The target is 4-carboxymuconolactone decarboxylase from Pseudomonadota: MPSQKYETGMRRRRQILGDAYVDAALKASTDLTAPFQELVAEYVWGTIWSREGLDERTRNLINVALMVAMNRPHELQLYIKARHQTGAKLEEISETILQTAVYCGVPAALEAFKEFNAVVESEKAS

The starting antibody Fv, numbered sequentially along each chain, is: VH: QVQLVQSGAEVKKPGSSVKVSCKASGYTFTGYLMHWVRQAPGQGLEWIGYIRPLNGETEYNQNFKDKATITADESTNTAYMELSSLRSEDTAFYFCARSEDGKLYWGQGTTVTVSS VL: DIQLTQSPSSLSASVGDRVTMSCKSSQSLSSSNSPNVPLAWYQQKPGKAPKLLIYWADILQSGVPSRFSGSGSGTDFTLTISSLQPEDIATYYCHQKGRGLTFGGGTKLEIK

Modelled complex:
């Protein structure tokens, strides 16, 4: 039986990232990668994101900065899109990326703004 | 286990104020919001507001912005709600409540009675 | 601000009946027809704090009898008692958490 943390973690993961993304991630999972999906559900979503010391908007902006710093463009787009659920504003995400230009370097922020623009453009086509 | 223990029943005169306490144990007090909820006799549940103990941030139901003041003391793991300018319609059962994973953990409730 | 409307406001049924009650939100609580919303159902008896039955729309709380179930998505949510028991006399509230707490007006359940 899945744990309570797994179950509630998966509910929060789907709430924040959307069903389509989560379904695709689970469909791509294999017996060798299934323990990683369990870790993501319980640790990231069931444990950390369930805490209220910081609100969801703040956690979203932190993750945007982390994805810029770690050079994770696919995850960066995910967390820009997640703003619709967390309440972060496009302007706040833009300010967050500007902050990273100082501490991660202008080229990292330049690439992050390319991802930012790609998300904004894709949402106009929807 | 999560426990929320509230202060005892209060009887107050119109125009006075009351401060209800909610002492938390069994979890990291600063890791979660503390909410206050009112239930007037024979009525439903009505959210008053919350505090984020970590930074003191508060949010209030519009109906209670001029009535309730919510505070917290991290050193004693205690949240407080003060009601001002009491009137007879403030007579109610008051709960503190904390959420986690879509669940609410409730205090036992505190009766506040406002009468002449 | 999201409002939750419960119906009916009161309900009378016999022991053994299947009982359903509704909670409708003023806005969709998710972006899809999925039960990935922090909507909960509480049972409250007079003079007591509410007791959790269902959370995340359809997850049964540990220790709650399996005759209770939740369903729904978007704006429409349902609490079902598959076979009503005498101890189920109570008022039932739906609840969702956003920036604050929102409660429905309640459904008072009585035995015929």
């Amino acid at each position: 039986m899945p744990s309570q943390k797994y179950e509630t973690g998966m509910r929060r993961r789907r709430q924040i990232l959307g069903d389509a993304y989560v379904d695709a991630a689970l469909k791509a999972s294999t017996d060798l990668t299934a323990p990683f999906q369990e870790l993501v559900a319980e640790y990231v979503w069931g444990t950390i994101w369930s805490r209220e010391g910081l609100d969801e908007r703040t956690r979203n902006l932190i993750n945007v900065a982390l994805m810029v710093a770690m050079n994770r463009p696919h995850e960066l787009q995910l967390y820009i899109k997640a703003r619709h659920q967390t309440g972060a504003k496009l302007e706040e995400i833009s300010e967050t990326i500007l902050q990273t230009a100082v501490y991660c370097g202008v080229p990292a922020a330049l690439e992050a703004f390319k991802e930012f623009n790609a998300v904004v453009e894709s949402e106009k086509a929807s | 286990q999560v426990q929320l223990v509230q202060s005892g029943a209060e009887v107050k005169k119109p125009g006075s104020s009351v401060k209800v306490s909610c002492k938390a144990s069994g979890y990291t007090f600063t890791g979660y919001l503390m909410h206050w909820v009112r239930q007037a006799p024979g009525q439903g549940l009505e959210w008053i507001g919350y505090i984020r103990p970590l930074n003191g941030e508060t949010e209030y139901n519009q109906n209670f912005k001029d009535k309730a003041t919510i505070t917290a003391d991290e050193s004693t793991n205690t949240a407080y709600m003060e009601l001002s300018s009491l009137r007879s319609e403030d007579t109610a059962f008051y709960f503190c409540a904390r959420s986690e994973d879509g669940k609410l953990y409730w205090g036992q409730g505190t009766t506040v009675t406002v009468s002449s | 601000d999201i409002q939750l409307t419960q119906s009916p406001s009161s309900l009378s049924a016999s022991v053994g009946d299947r009982v359903t009650m509704s909670c409708k939100s003023s806005q969709s609580l998710s972006s899809s027809n999925s039960p990935n919303v922090p909507l909960a159902w509480y049972q409250q008896k007079p003079g007591k704090a509410p007791k959790l039955l269902i959370y995340w729309a359809d997850i049964l709380q540990s220790g709650v009898p399996s005759r209770f179930s939740g369903s729904g998505s978007g704006t429409d949510f349902t609490l079902t008692i598959s076979s009503l028991q005498p101890e189920d006399i109570a008022t039932y509230y739906c609840h969702q958490k956003g920036r604050g707490l929102t409660f429905g007006g309640g459904t008072k359940l009585e035995i015929k």

All structures and binding outcomes here are computational predictions, and none has been measured.

## Round 1

How does the starting design respond to heavy-chain Leu54Tyr with light-chain Ser34Thr and Val37Ile?

Predicted binding is greatly reduced, so the start remains the incumbent. Heavy-chain Leu54 rests against target Gly53, which tyrosine only grazes. In CDR-L1, Thr34 loses serine's hydrogen bond to target Asp19, while light-chain Trp56 loses its packing against target Arg12 and Gln15. Any of these losses could contribute.

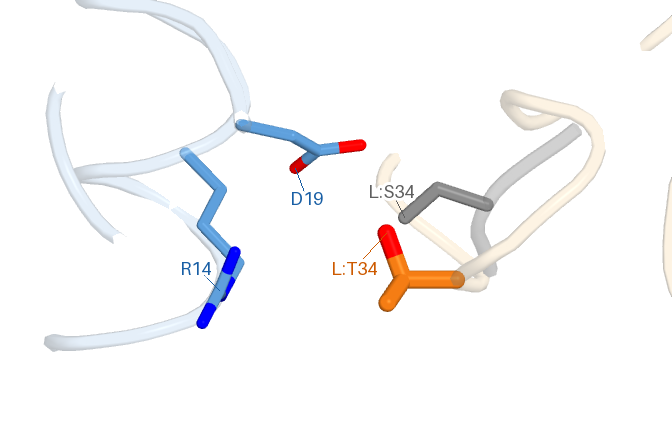
Light-chain Ser34Thr near target Arg14 and Asp19, with the old side chain gray, the new one orange and target residues blue. Dashes in these pictures mark polar contacts in a single prediction; the text counts only contacts that most of the models share.

## Round 2

What follows from heavy-chain Thr28Lys with light-chain Asn36Ser and Pro38Ser?

The set is predicted to be tolerated, but is not kept. The shorter light-chain Ser36 gives up asparagine's hydrogen bond to target Asp19 and most contact with target Arg11 and Arg14, suggesting these are dispensable. The other two positions remain peripheral.

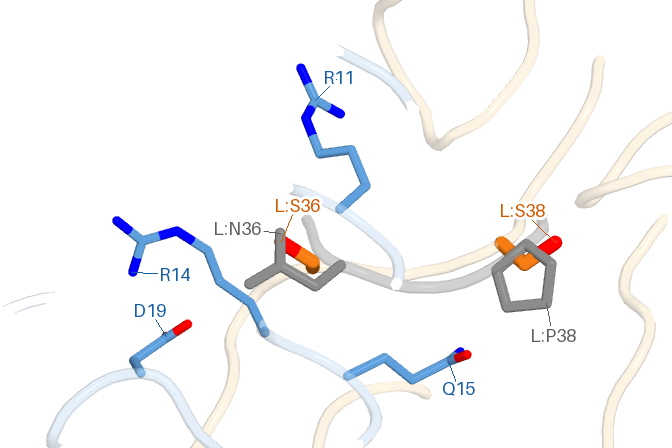
Light-chain Asn36Ser and Pro38Ser with target Arg11, Arg14, Gln15 and Asp19.

## Round 3

How do heavy-chain Leu33Tyr and light-chain Ser34Tyr and Pro35Asp fare?

The variant scores far below the incumbent. Heavy-chain Tyr33 preserves leucine's contacts with target Glu52. However, light-chain Tyr34 loses the bond to target Asp19, and light-chain Asp35 bonds to the backbone of target Glu56, bringing together two negative charges that probably repel.

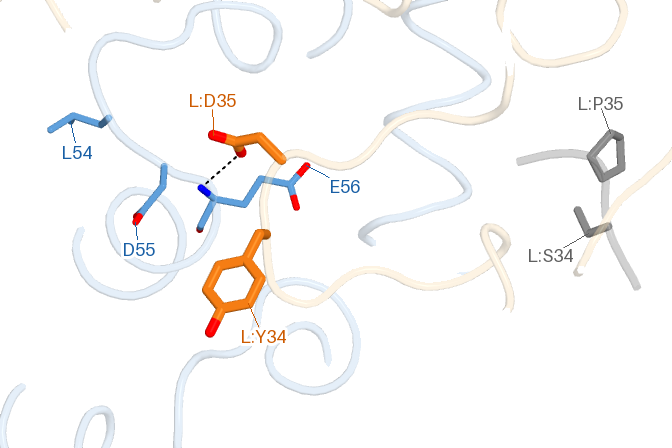
Light-chain Ser34Tyr and Pro35Asp near target Leu54, Asp55 and Glu56, with the old binder laid onto the new pose.

## Round 4

What happens with heavy-chain Tyr32Lys and Leu33Asn plus light-chain Ile59Trp?

They are predicted to be severely damaging. The original heavy-chain pair lies against target Arg51 and Glu52, and light-chain Ile59 against target Glu7 and Arg11. The variant cannot be placed reliably, so disrupted packing is only a possible explanation.

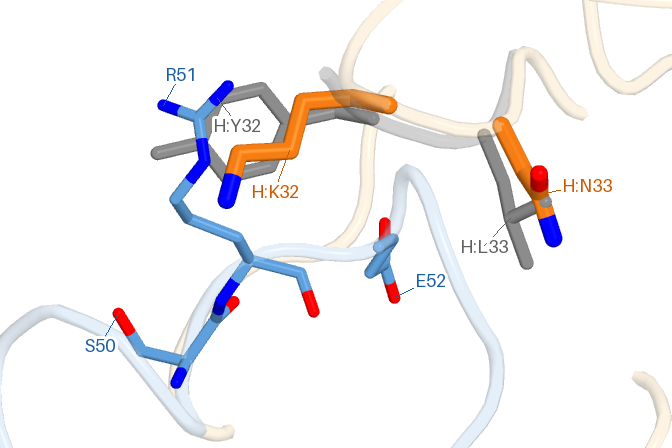
Heavy-chain Leu33Asn and Tyr32Lys, laid onto the earlier pose, near target Ser50, Arg51 and Glu52.

## Round 5

Where do heavy-chain Leu33Ile, Arg52Tyr and Ser99Arg leave the design?

It scores far below the incumbent. All three original residues hydrogen-bond to target Glu52, Leu33 through its backbone. Replacing a small serine with arginine might crowd this cluster, but there is no trustworthy pose to confirm it.

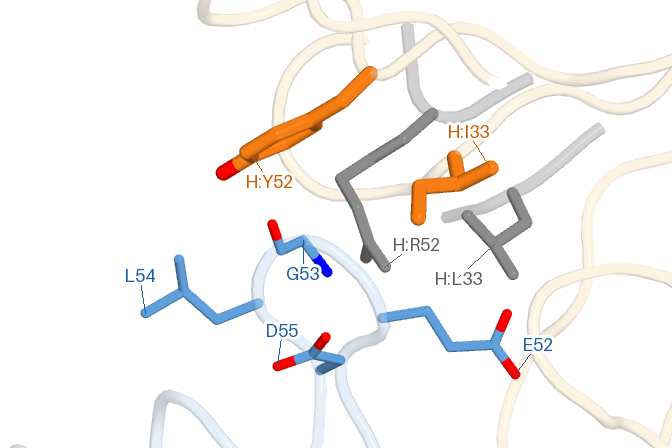
Heavy-chain Arg52Tyr and Leu33Ile beside target Glu52 through Asp55.

## Round 6

What do light-chain Pro35Gly, Asn36Ser and Tyr55Thr do together?

Predicted binding is improved, making this the incumbent. In the light chain, Gly35 forms a backbone hydrogen bond to target Asp19, and Ser34 gains one to the backbone of target Arg14. Glycine's flexibility may help the loop settle, although Ser36 keeps only the packing against target Arg11. Framework Thr55 loses tyrosine's bond to target Gln4, which light-chain Gln61 now engages.

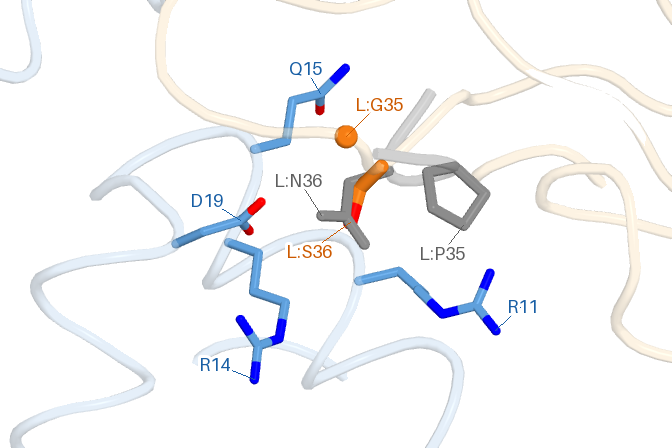
Light-chain Asn36Ser and Pro35Gly with target Arg11, Arg14, Gln15 and Asp19.

## Round 7

How does heavy-chain Thr58Ile with light-chain Ser34Gly and Pro38Phe compare?

Predicted binding is essentially unchanged, and the incumbent stays. Light-chain Gly34 loses serine's bonds to target Arg14 and Asp19, and other bonds also lapse. Light-chain Asn33 and Ser36 may compensate by bonding to the target backbone at Gln15 and Arg11, respectively. Neither hydrophobic replacement makes lasting target contact.

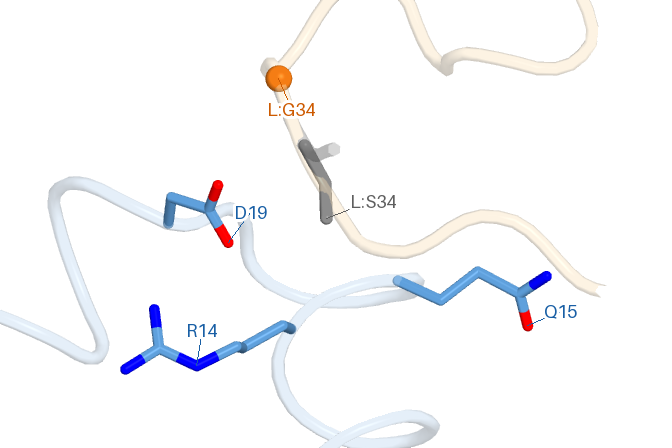
Light-chain Ser34Gly with target Arg14, Gln15 and Asp19.

## Round 8

What comes of heavy-chain Thr30Asn with light-chain Ser36Thr and Thr55Asp?

The variant scores below the incumbent. Light-chain Thr36 adds packing against target Gln15, but light-chain Ser34 and Trp56 lose their bonds to target Arg14 and Arg11. The branched threonine may displace its neighbours, though light-chain Asp55, out of steady contact with the target, could also be responsible.

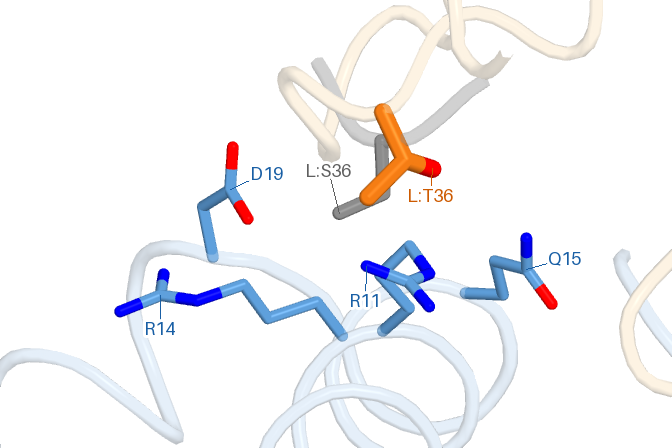
Light-chain Ser36Thr with target Arg11, Arg14, Gln15 and Asp19.

## Round 9

What is the effect of heavy-chain Leu33Ala with light-chain Ser36Gly and Gln61Glu?

Predicted binding is reduced. Heavy-chain Ala33 keeps the backbone bond to target Glu52 but loses leucine's packing, and light-chain Gly36 loses contact with target Arg11. Since light-chain Glu61 still bonds to target Gln4, the trimmed side chains seem the likelier cause.

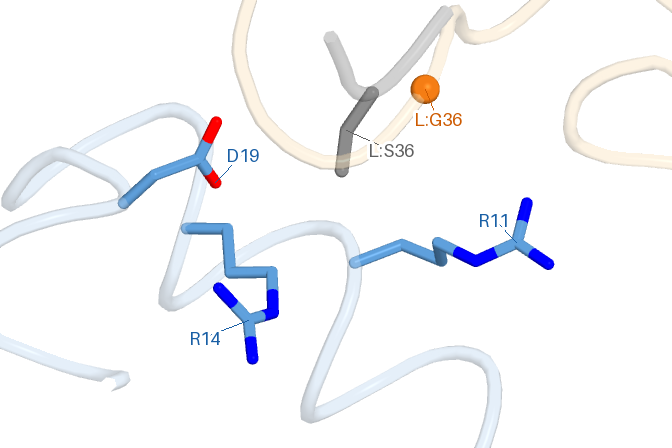
Light-chain Ser36Gly with target Arg11, Arg14 and Asp19.

## Round 10

How do heavy-chain Thr30Ser and Tyr32Lys fare alongside light-chain Asn33Leu?

The combination is predicted to be highly damaging. Heavy-chain Tyr32 lies against target Arg51, a favourable pairing of ring and cation, whereas lysine brings a probably repulsive positive charge. Light-chain Leu33 keeps the backbone bond to target Asp19 while shifting its packing from target Gly18 to Gln85.

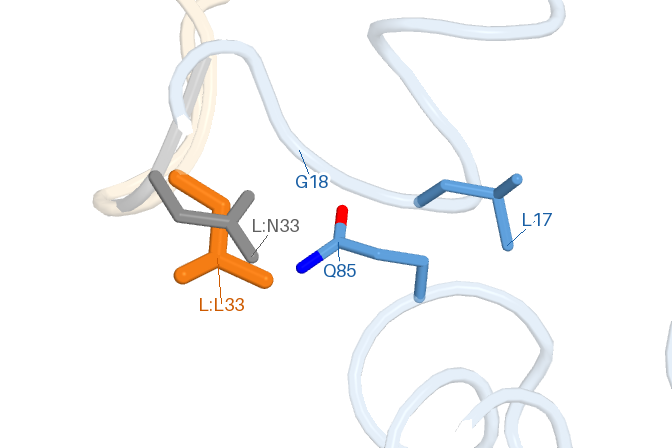
Light-chain Asn33Leu with target Leu17, Gly18 and Gln85.

## Round 11

What about heavy-chain Leu33Met and Arg52Tyr with light-chain Ser36Phe?

Predicted binding is sharply reduced. The incumbent uses these positions to hold target Glu52, Asp55 and Arg11. The new side chains may fit poorly, but the modelled complex is too uncertain to show why it suffers.

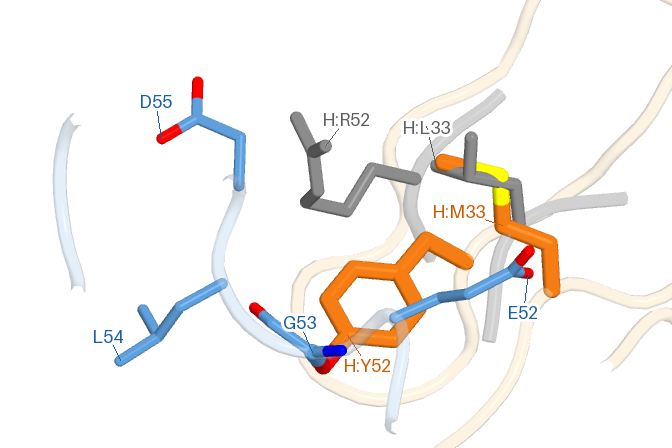
Heavy-chain Arg52Tyr and Leu33Met beside target Glu52 through Asp55.

## Round 12

What results from heavy-chain Lys103Ala with light-chain Ser31Leu and Ser34Gly?

The variant scores above the incumbent and replaces it. Light-chain positions 34 and 35 lose their hydrogen bonds to the target, while light-chain Asn33 and Ser36 gain bonds to target Gln15, perhaps a better grip on that helix. Light-chain Leu31 only skims the target, and heavy-chain position 103 has no stable contact before or after. Ser34Gly also appeared in the neutral round 7, so no single change can take the credit.

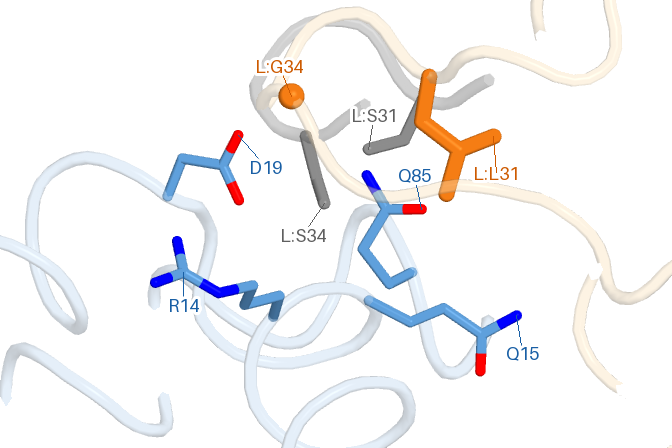
Light-chain Ser34Gly and Ser31Leu with target Arg14, Gln15, Asp19 and Gln85.

## Round 13

How does the design take heavy-chain Arg52Asn with light-chain Thr55Tyr and Gln61Asn?

These are predicted to be damaging. Heavy-chain Asn52 bonds to the target backbone at Gly53 instead of Glu52 and loses contact with target Asp55, an acidic setting that probably suits arginine better. Light-chain Tyr55 regains its bond to target Gln4, but the shorter light-chain Asn61 loses glutamine's.

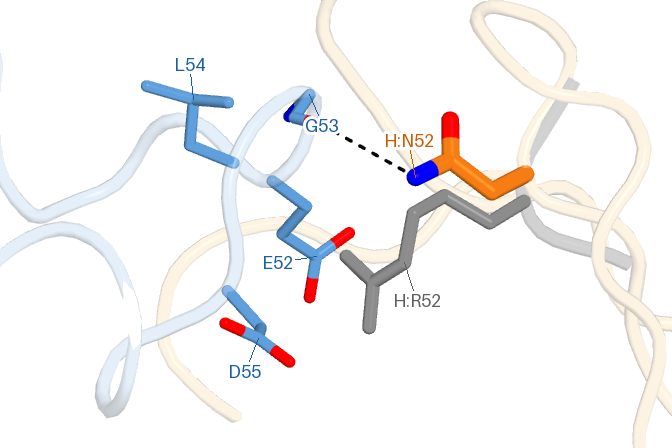
Heavy-chain Arg52Asn beside target Glu52 through Asp55.

## Round 14

Where do light-chain Gly34Ser, Gly35Pro and Gln61Lys lead?

Predicted binding is reduced. The restored serine and proline make no sustained target contact, and neighbouring Asn33 loses its hold on target Gln15, Gly18 and Asp19, plausibly because the loop stiffens. Light-chain Lys61 also forfeits the bond to target Gln4.

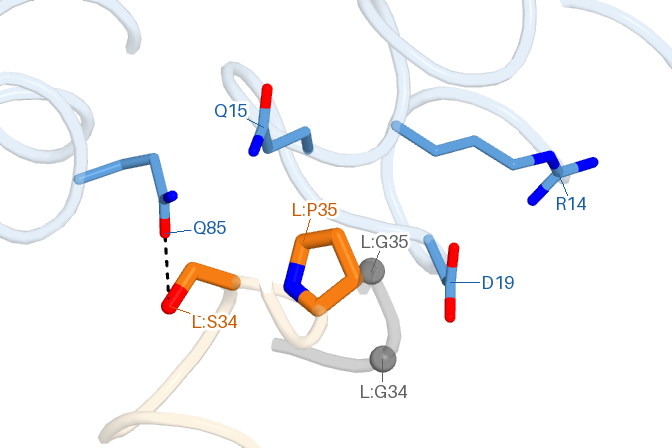
Light-chain Gly35Pro and Gly34Ser with target Arg14, Gln15, Asp19 and Gln85.

## Round 15

What happens when heavy-chain Thr58Ile joins light-chain Pro38Phe and Leu39Phe?

The set is predicted to be advantageous and is carried forward. The contacts do not explain this: of the three, only light-chain Phe38 even brushes the target, at Gln15. Heavy-chain Asp101 gains packing against target Ser50, while the light chain loses packing against target Thr8 and its Lys97 salt bridge to target Glu52.

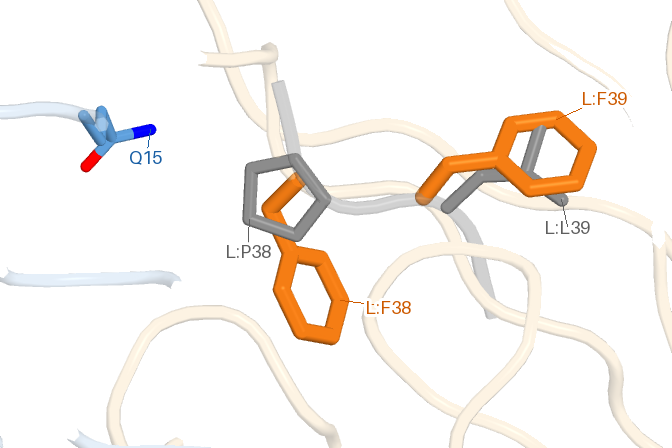
Light-chain Pro38Phe and Leu39Phe with target Gln15.

## Round 16

How do heavy-chain Asp101Trp and Gly102Arg perform with light-chain Gly35Asp?

The variant scores far below the incumbent. In CDR-H3, Trp101 packs broadly and Arg102 pairs with target Glu56, but aspartate's salt bridge to target Arg12 disappears. Light-chain Asp35 bonds through its backbone to target Asp19 yet puts like charges together, and CDR-L1 loses its bonds to target Gln15. These costs apparently outweigh the added contact.

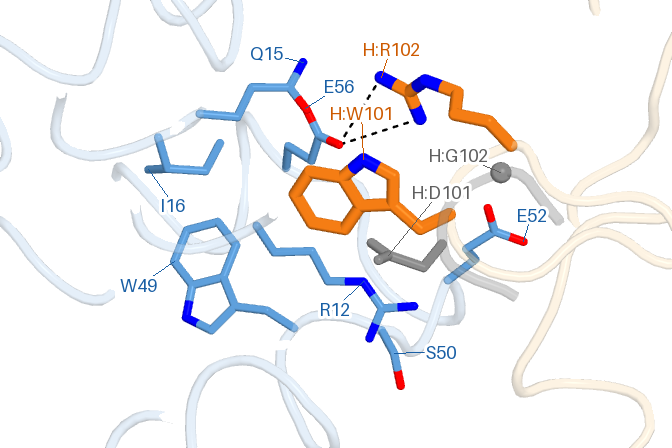
Heavy-chain Asp101Trp and Gly102Arg with target residues including Arg12, Ile16, Trp49 and Glu56.

## What the target wants

The best design comes from round 15, carries the changes of rounds 6 and 12 too, and scores far above the start: VH: QVQLVQSGAEVKKPGSSVKVSCKASGYTFTGYLMHWVRQAPGQGLEWIGYIRPLNGEIEYNQNFKDKATITADESTNTAYMELSSLRSEDTAFYFCARSEDGALYWGQGTTVTVSS VL: DIQLTQSPSSLSASVGDRVTMSCKSSQSLSLSNGGSVFFAWYQQKPGKAPKLLITWADILQSGVPSRFSGSGSGTDFTLTISSLQPEDIATYYCHQKGRGLTFGGGTKLEIK

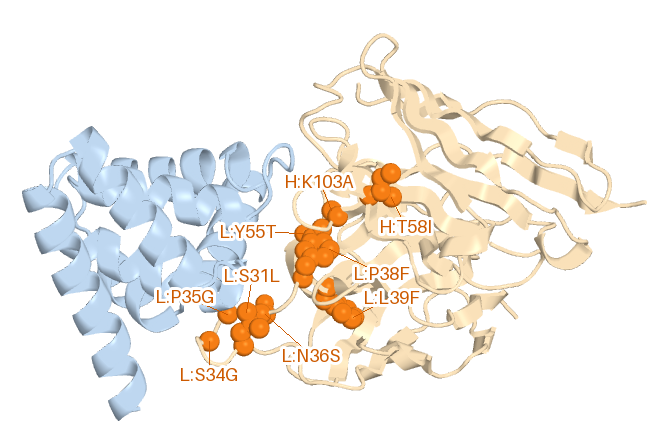
The final complex, with the target pale blue, the binder pale orange and side chains that differ from the start as orange spheres.

At the target's Ser50 to Asp55 loop, the predictions favor keeping the heavy-chain contacts: aromatic Tyr32 against target Arg51, aliphatic Leu33 and Leu54 against target Glu52 and Gly53, and long, positive Arg52 beside target Asp55. Small, polar heavy-chain Ser99 and the Gly31 backbone bond to target Glu52, while acidic heavy-chain Asp101 pairs with target Arg12.

Along the target's helical face, they favor light-chain Trp56 and Ile59 for packing, Asp58 opposite target Arg11, and Gln61 reaching target Gln4. CDR-L1 does best with glycines at 34 and 35 and a small serine at 36, which may let Asn33 and Ser36 bond to target Gln15.

The predictions disfavor sets that bring like charges together, restiffen CDR-L1 or replace the side chains around target Glu52. Because every change came with others, these preferences for individual positions remain inferences.